The target is erbin-like isoform X3 from Cylas formicarius.

Target sequence: MGWLSCCECKSKEEKITELDFSRCGISEVPNDVYTNSPTLEVLHLEGNKLKDLPPQLFQCIDLRYLNISDNEIRAIPPLISKLSNLQVLIFSKNVLDGVHPNLHKLNKLTMLDLTALPQ

Starting nanobody, numbered sequentially: QVQLQESGGGLVQAGGSLRLSCAASGSILRFFNVGWYRQAPGKEREFVAGITTRGGTKYADSVKGRFTISRDNDTVYLQMNSLKPEDTAVYYCAAVSPGNRDPGPSDYYWGQGTQVTVSS

This is the structural model for those sequences.
Amino acid sequence: MGWLSCCECKSKEEKITELDFSRCGISEVPNDVYTNSPTLEVLHLEGNKLKDLPPQLFQCIDLRYLNISDNEIRAIPPLISKLSNLQVLIFSKNVLDGVHPNLHKLNKLTMLDLTALPQ
Amino acid sequence: QVQLQESGGGLVQAGGSLRLSCAASGSILRFFNVGWYRQAPGKEREFVAGITTRGGTKYADSVKGRFTISRDNDTVYLQMNSLKPEDTAVYYCAAVSPGNRDPGPSDYYWGQGTQVTVSS
């Protein structure tokens, strides 16, 4: 279905609640995520070359939706519990070999997808 | 695991109308692009209509002018007017991340389907 749009961010708003860096070929989480951490609720990072989740990501305590599918991430770290408002976490198509038990502390989580890459 | 639930299917006479609904547990559907697909017996599943998180819509040529897709925060609807016997199928709701620009069938989170039967 070719009815979906590209990864470019909209013009700057006074409060940034959503950022979309999907399929942008990035290998590091953009600094824009951290500068907007007080207000960010929806973050798209899918389809990139990310290898880890930097600790600064977990400053985004208002996140409700996080998609990091289709990357090269190996672990979900203990700091995942900081994202206590998270409702949707999509981590499919990564190279996960470890998931910290703190994931079960996410009491608002309704959707969790950890599906591995097809061999 | 997201569970999508379709409702509103049934038996209707040709020329009649039905309204299908699709919802997900936890009111998370607002985060997804949502499509309706249908599968008639012996045929492949086909796209019917889609709606983005921002309200953009697309329709299959076979349903344009007769079907309308819409959404609120919790529910996606398919209003089906001027129904024909060839609209008889199982109708599936399917959700996909807005960041997935060209999803294949395995990229969707599918509902279980609701039967629509249009009698002559």

Every structure and binding outcome here is computed, and none is measured.

The first mutant, Pro98Lys, replaces a CDR3 proline that rests against target His44. Taken on its own, it appears binding-neutral in the prediction and is not kept. Lys98 retains the contact and forms a salt bridge with target Glu18, but binder Ser97 loses its hydrogen bond to target Tyr65, so gain and loss may cancel.

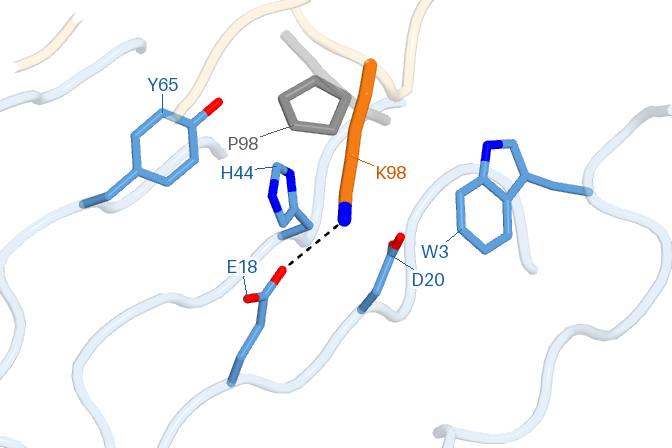
Pro98Lys, with the old side chain gray, the new one orange, and target residues including Glu18, His44 and Tyr65 blue. The close-ups each come from a single predicted structure, whose polar contacts are dashed; some don't hold up in repeat predictions, and the text doesn't count them.

Gly26Ser alters a CDR1 glycine that grazes target Gln87 and Thr110. Predicted affinity stands below that of the best design so far. The mutant has no reliable pose, and such faint contacts do not explain the loss; the loop may need glycine's backbone freedom.

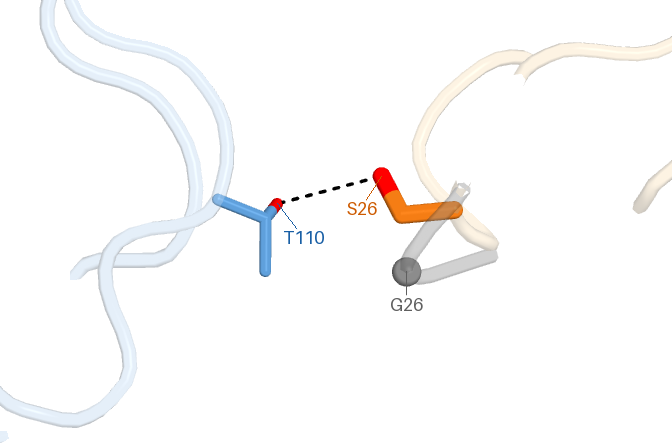
Gly26Ser beside target Thr110.

In Phe31Trp + Asp102Arg, the original CDR1 phenylalanine lies against target Val42, Arg64, Tyr65, Gln87 and Val88, while the CDR3 aspartate brushes target Met1 and Gly2. Computed affinity for the target worsens. The complex is not confidently modelled, and the effects of the larger ring and the charge reversal cannot be separated.

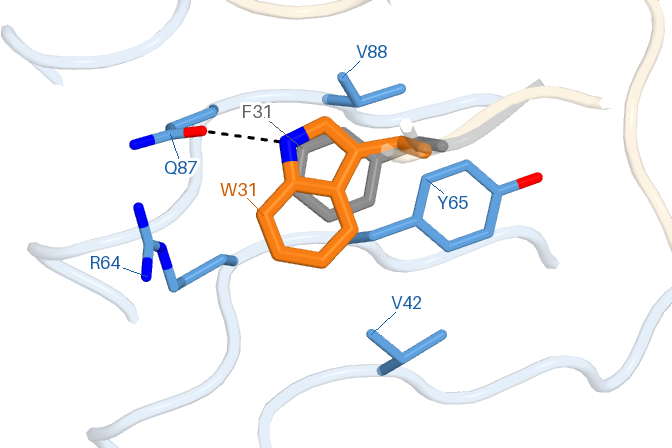
Phe31Trp among target Val42, Arg64, Tyr65, Gln87 and Val88.

Phe32Tyr + Asn100Val changes a CDR1 ring seated on target Tyr65, Val88, Ile90 and Met111, and a CDR3 asparagine that skims target Leu4, Arg23 and Glu46. In the computational screen, the pair is predicted to weaken binding. No dependable pose emerges. A hydroxyl may be costly to bury on this largely hydrophobic patch, although the valine could also be responsible.

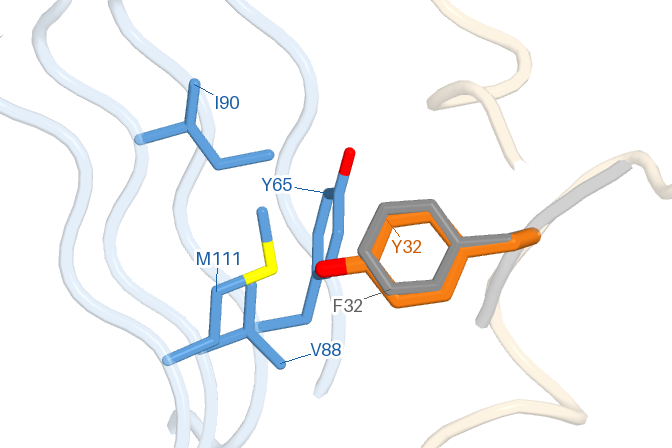
Phe32Tyr laid onto the earlier pose, with target Tyr65, Val88, Ile90 and Met111.

Ile28Trp + Thr53Arg replaces a CDR1 isoleucine touching target Val88, Thr110 and Met111, and a CDR2 threonine with no steady partner. If the binder undergoes both replacements, its complex is expected to form more readily, and this mutant becomes the best design so far. Trp28 lies on target Thr110 and Met111, while Arg53 forms a salt bridge with target Glu18. The broad ring, the new charge pair or both may account for the gain.

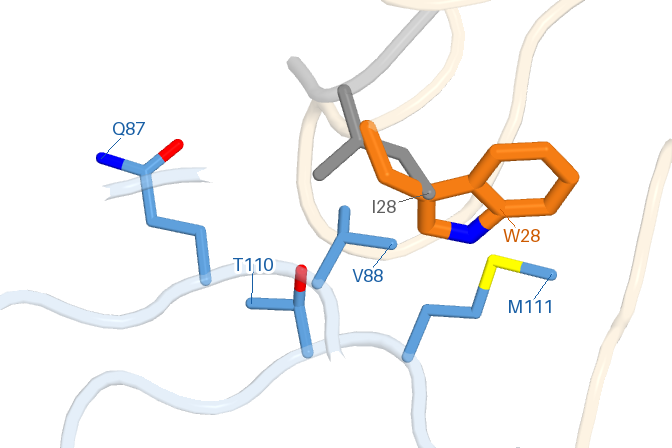
Ile28Trp with target Gln87, Val88, Thr110 and Met111.

Ser97Thr + Tyr109His alters two CDR3 residues. The serine hydrogen-bonds to target Glu46 and Asn67; the tyrosine rests on target Met111 and Asp113 and hydrogen-bonds to the latter. Computational assessment places the mutant far below the best design so far, with its position on the target uncertain. Threonine's extra methyl may crowd a polar site, and the shorter histidine may not reach the aspartate.

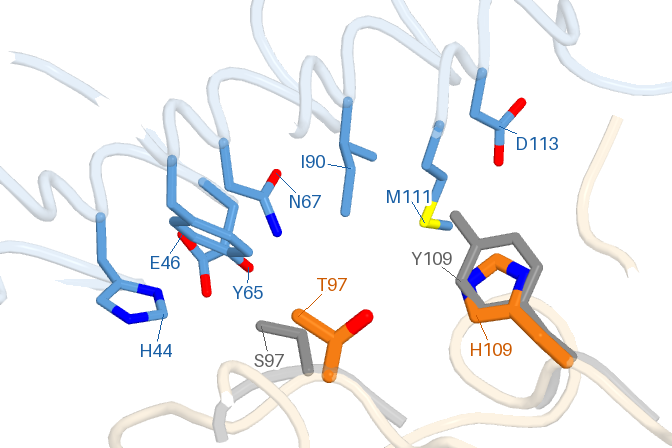
Ser97Thr + Tyr109His with target Glu46, Asn67, Met111 and Asp113.

Arg101Gln + Tyr109Pro changes a CDR3 arginine in marginal contact with target Met1, Trp3 and Leu4, along with the same tyrosine on target Met111 and Asp113. Taken together, the replacements appear to disfavor modelled binding strongly, and no convincing pose results. Proline removes both the aromatic ring and the hydroxyl while constraining the backbone, making it the likelier, though unproven, cause.

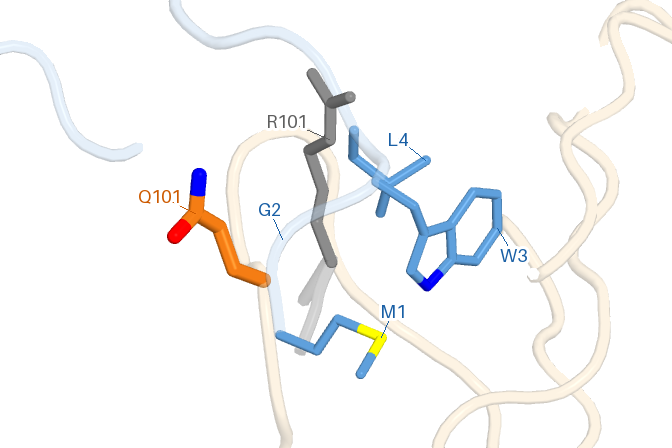
Arg101Gln near target Met1, Gly2, Trp3 and Leu4.

Gly26Glu + Phe31Arg puts two charges into CDR1, where the glycine just reaches target Thr110 and the phenylalanine covers target Val42, Arg64, Tyr65 and Val88. Predicted affinity stands far below that of the best design so far. The new contacts are uncertain, but arginine would bring positive charge beside target Arg64 and two nonpolar valines. Losing the glycine, already unfavorable with serine, may add to the cost.

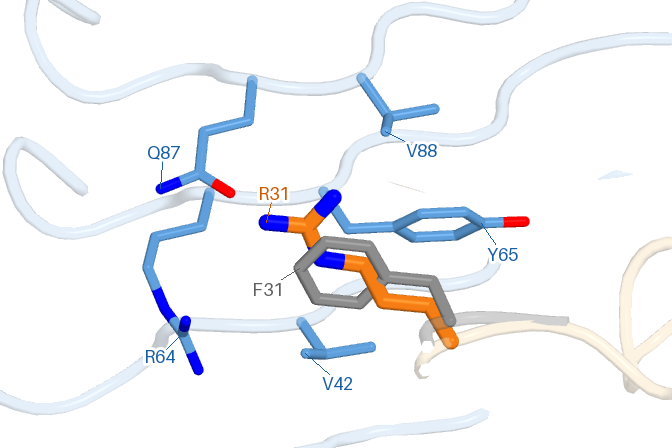
Phe31Arg laid onto the earlier pose, with target Val42, Arg64, Tyr65 and Val88.

Phe32Asp + Asp107Gly replaces the ring on target Tyr65, Val88, Ile90 and Met111, and a CDR3 aspartate salt-bridged to target Lys93. Computed affinity for the target worsens sharply, and the binder cannot be placed reliably. Putting a carboxylate on a hydrophobic surface and deleting a charge pair are both plausible penalties.

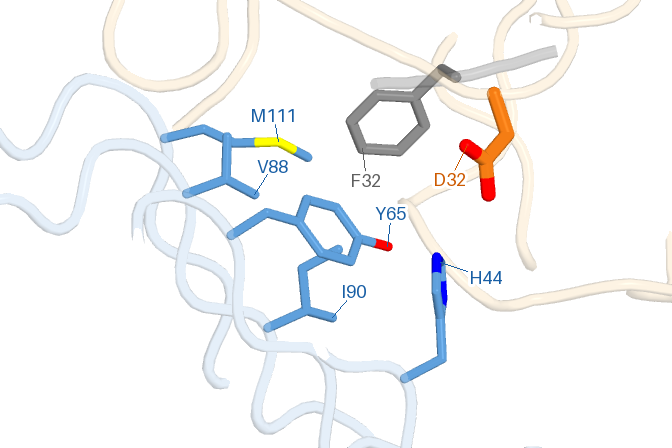
Phe32Asp laid onto the earlier pose, with target Tyr65, Val88, Ile90 and Met111.

Phe31Val + Tyr109Trp shrinks the residue on target Val42, Arg64, Tyr65 and Val88 and enlarges the one on target Met111 and Asp113. The screen predicts much weaker binding, without a trustworthy pose. Valine probably covers too little of its patch, while tryptophan lacks the hydroxyl suited to target Asp113; either could dominate.

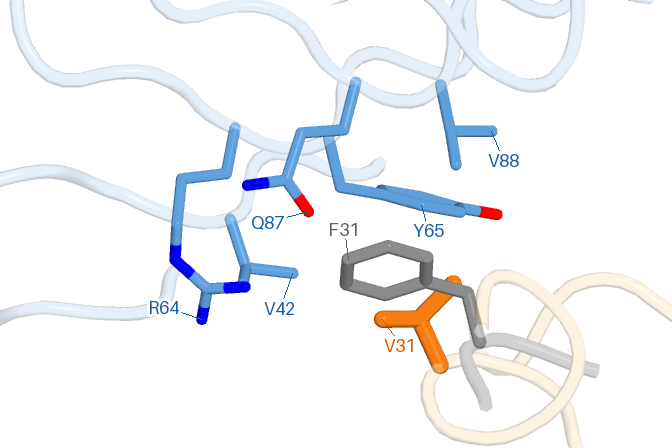
Phe31Val among target Val42, Arg64, Tyr65, Gln87 and Val88.

Pro103Ala replaces a CDR3 proline that has no persistent target contact. With this replacement, the complex is expected to form about as readily as before, and it is not carried forward. Ala103 likewise finds no steady partner. Binder Asn100 gains a hydrogen bond to target Arg23, apparently with little net benefit.

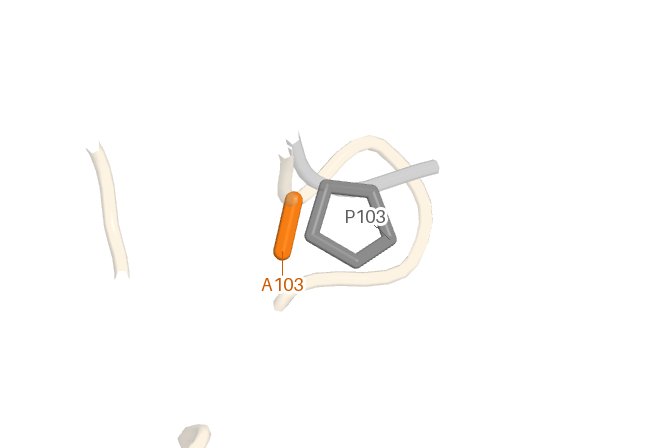
Pro103Ala, with no target residue close enough to be drawn.

Gly99Ala adds a methyl group where CDR3 only lightly meets target Ser22, Arg23, His44 and Glu46. The prediction places this mutant far above the best design so far, and Ala99 is kept alongside Trp28 and Arg53. The alanine settles against target His44, although binder Ser97 loses its hydrogen bond to target Asn67. The methyl probably fills a small gap and may also stiffen the loop, lowering the cost of ordering it on binding.

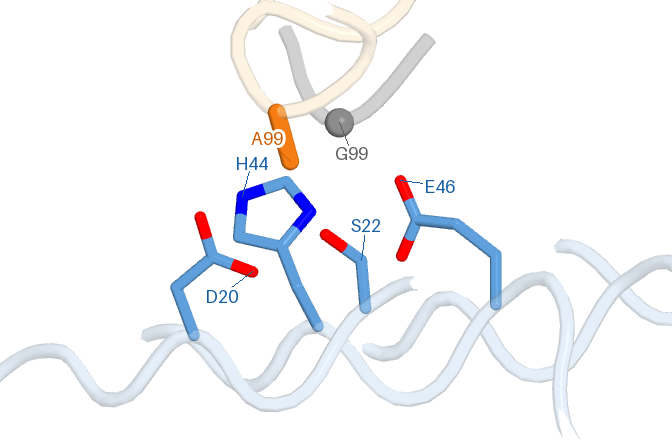
Gly99Ala with target Asp20, Ser22, His44 and Glu46.

Trp28Asp + Ser97Arg replaces the ring on target Thr110 and Met111 and the serine still hydrogen-bonded to target Glu46. Taken as a pair, they appear to disfavor predicted binding heavily, leaving the pose unresolved. Aspartate gives up nonpolar surface, and arginine, despite complementing the glutamate's charge, may be too bulky for the serine's site.

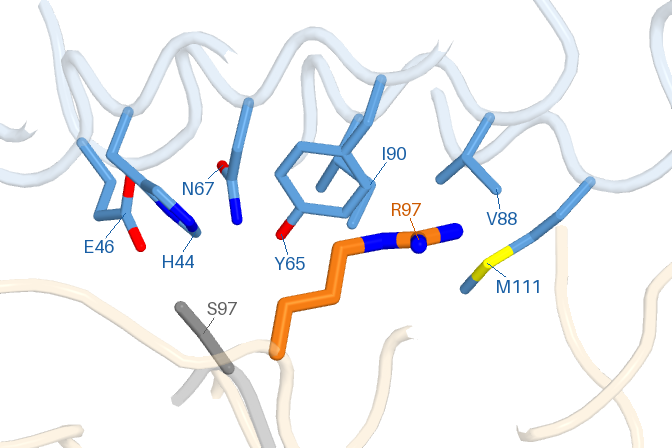
Ser97Arg laid onto the earlier pose, with target His44, Glu46, Tyr65 and Asn67.

Ser106Asp alters a CDR3 serine at the edge of contact with target Lys93. Modelled affinity stands about level with that of the best design so far, which is retained. Asp106 remains just as peripheral and forms no salt bridge, suggesting that a nearby opposite charge is not enough.

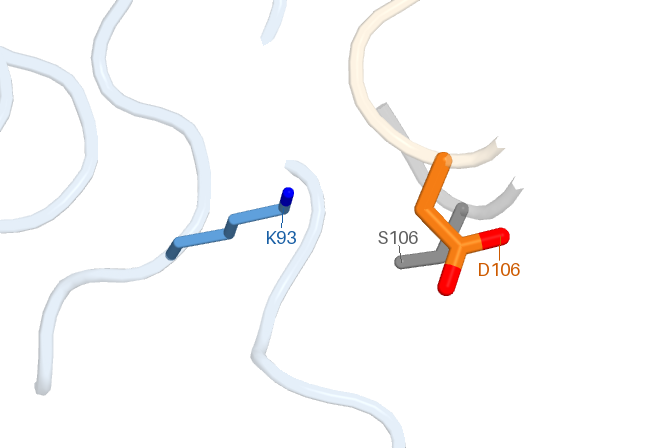
Ser106Asp beside target Lys93.

Phe31Tyr + Arg53Gly changes the ring now touching target Arg64, Tyr65, Gln87 and Val88, and the arginine paired with target Glu18. Computed affinity for the target falls steeply, and no pose is well supported. Glycine cannot keep the salt bridge, and a hydroxyl at the ring's tip may fit poorly, but their shares in the loss are unknown.

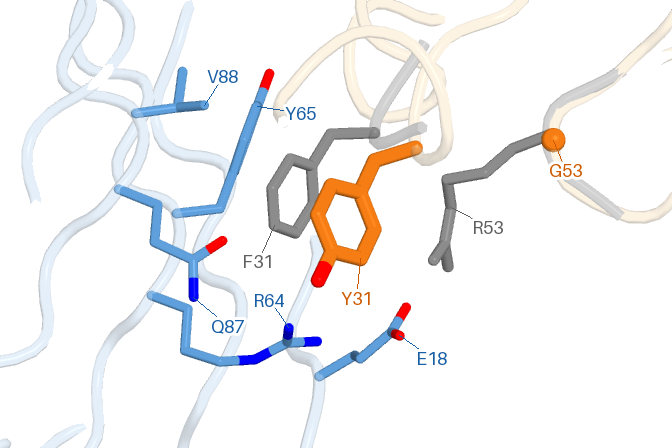
Phe31Tyr + Arg53Gly laid onto the earlier pose, with target Glu18, Arg64, Tyr65, Gln87 and Val88.

Phe31Trp + Pro103Ala revisits the ring on target Arg64, Tyr65, Gln87 and Val88, and the proline without a steady partner. In the screen, the pair is predicted to strengthen binding, and both replacements are kept. The pose shifts. Trp31 retains those contacts, reaches target Val42 and hydrogen-bonds to target Gln87, while Ala103 meets target Arg23. The backbone of binder Asn100 gains a hydrogen bond to target Asp20, and binder Arg101 lies against target Ser22 and bonds to its backbone.

Tryptophan offers a broad face and a hydrogen-bond donor, which plausibly suit this partly polar patch. Its earlier poor showing may therefore reflect the accompanying Asp102Arg. Pro103Ala was neutral alone, but the design has changed since, so neither replacement earns sole credit.

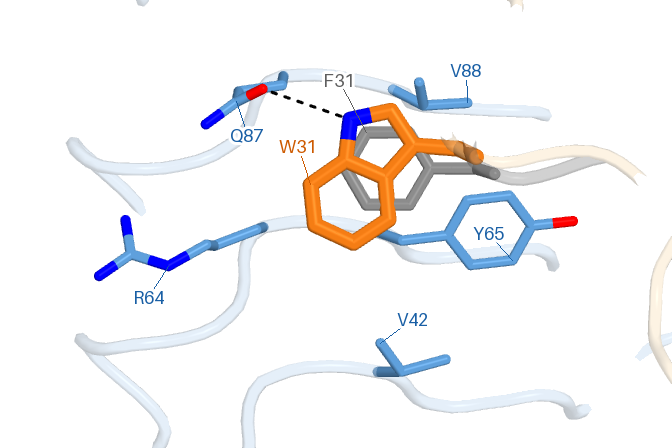
Phe31Trp with target Val42, Arg64, Tyr65, Gln87 and Val88.

The best design overall carries Ile28Trp + Phe31Trp + Thr53Arg + Gly99Ala + Pro103Ala and is predicted to bind far better than the starting nanobody, through a confidently modelled interface.

Final sequence: QVQLQESGGGLVQAGGSLRLSCAASGSWLRWFNVGWYRQAPGKEREFVAGITRRGGTKYADSVKGRFTISRDNDTVYLQMNSLKPEDTAVYYCAAVSPANRDAGPSDYYWGQGTQVTVSS

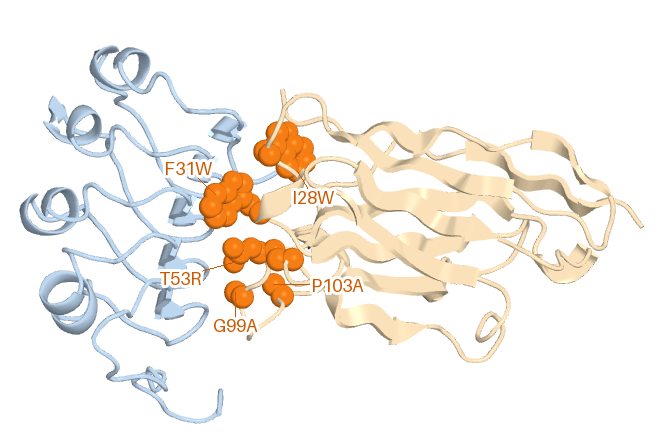
The final complex, with the target pale blue, the binder pale orange and side chains that differ from the start as orange spheres.

Against this target, the predictions favor aromatic side chains over the surface formed by its Val42, Tyr65, Val88, Ile90 and Met111. The binder supplies tryptophans at 28 and 31, phenylalanine at 32, and tyrosine at 109, which also hydrogen-bonds to target Asp113. Compact residues suit the neighboring strand, with binder Ser97 bonding to target Glu46 and binder Pro98 and Ala99 resting on target His44. Alanine at 99 is the only gain traced to a single replacement. Complementary charges complete the modelled interface: binder Arg53 and Arg54 pair with target Glu18, binder Arg101 with target Asp20, and binder Asp107 with target Arg23 and Lys93.

The predictions disfavor replacing binder Gly26. Less certainly, because the evidence comes from paired replacements, they also argue against charged residues at 28, 31 or 32, valine at 31, tyrosine at 31 or 32, larger side chains at 97, replacing Tyr109, and removing the salt bridges at 53 and 107.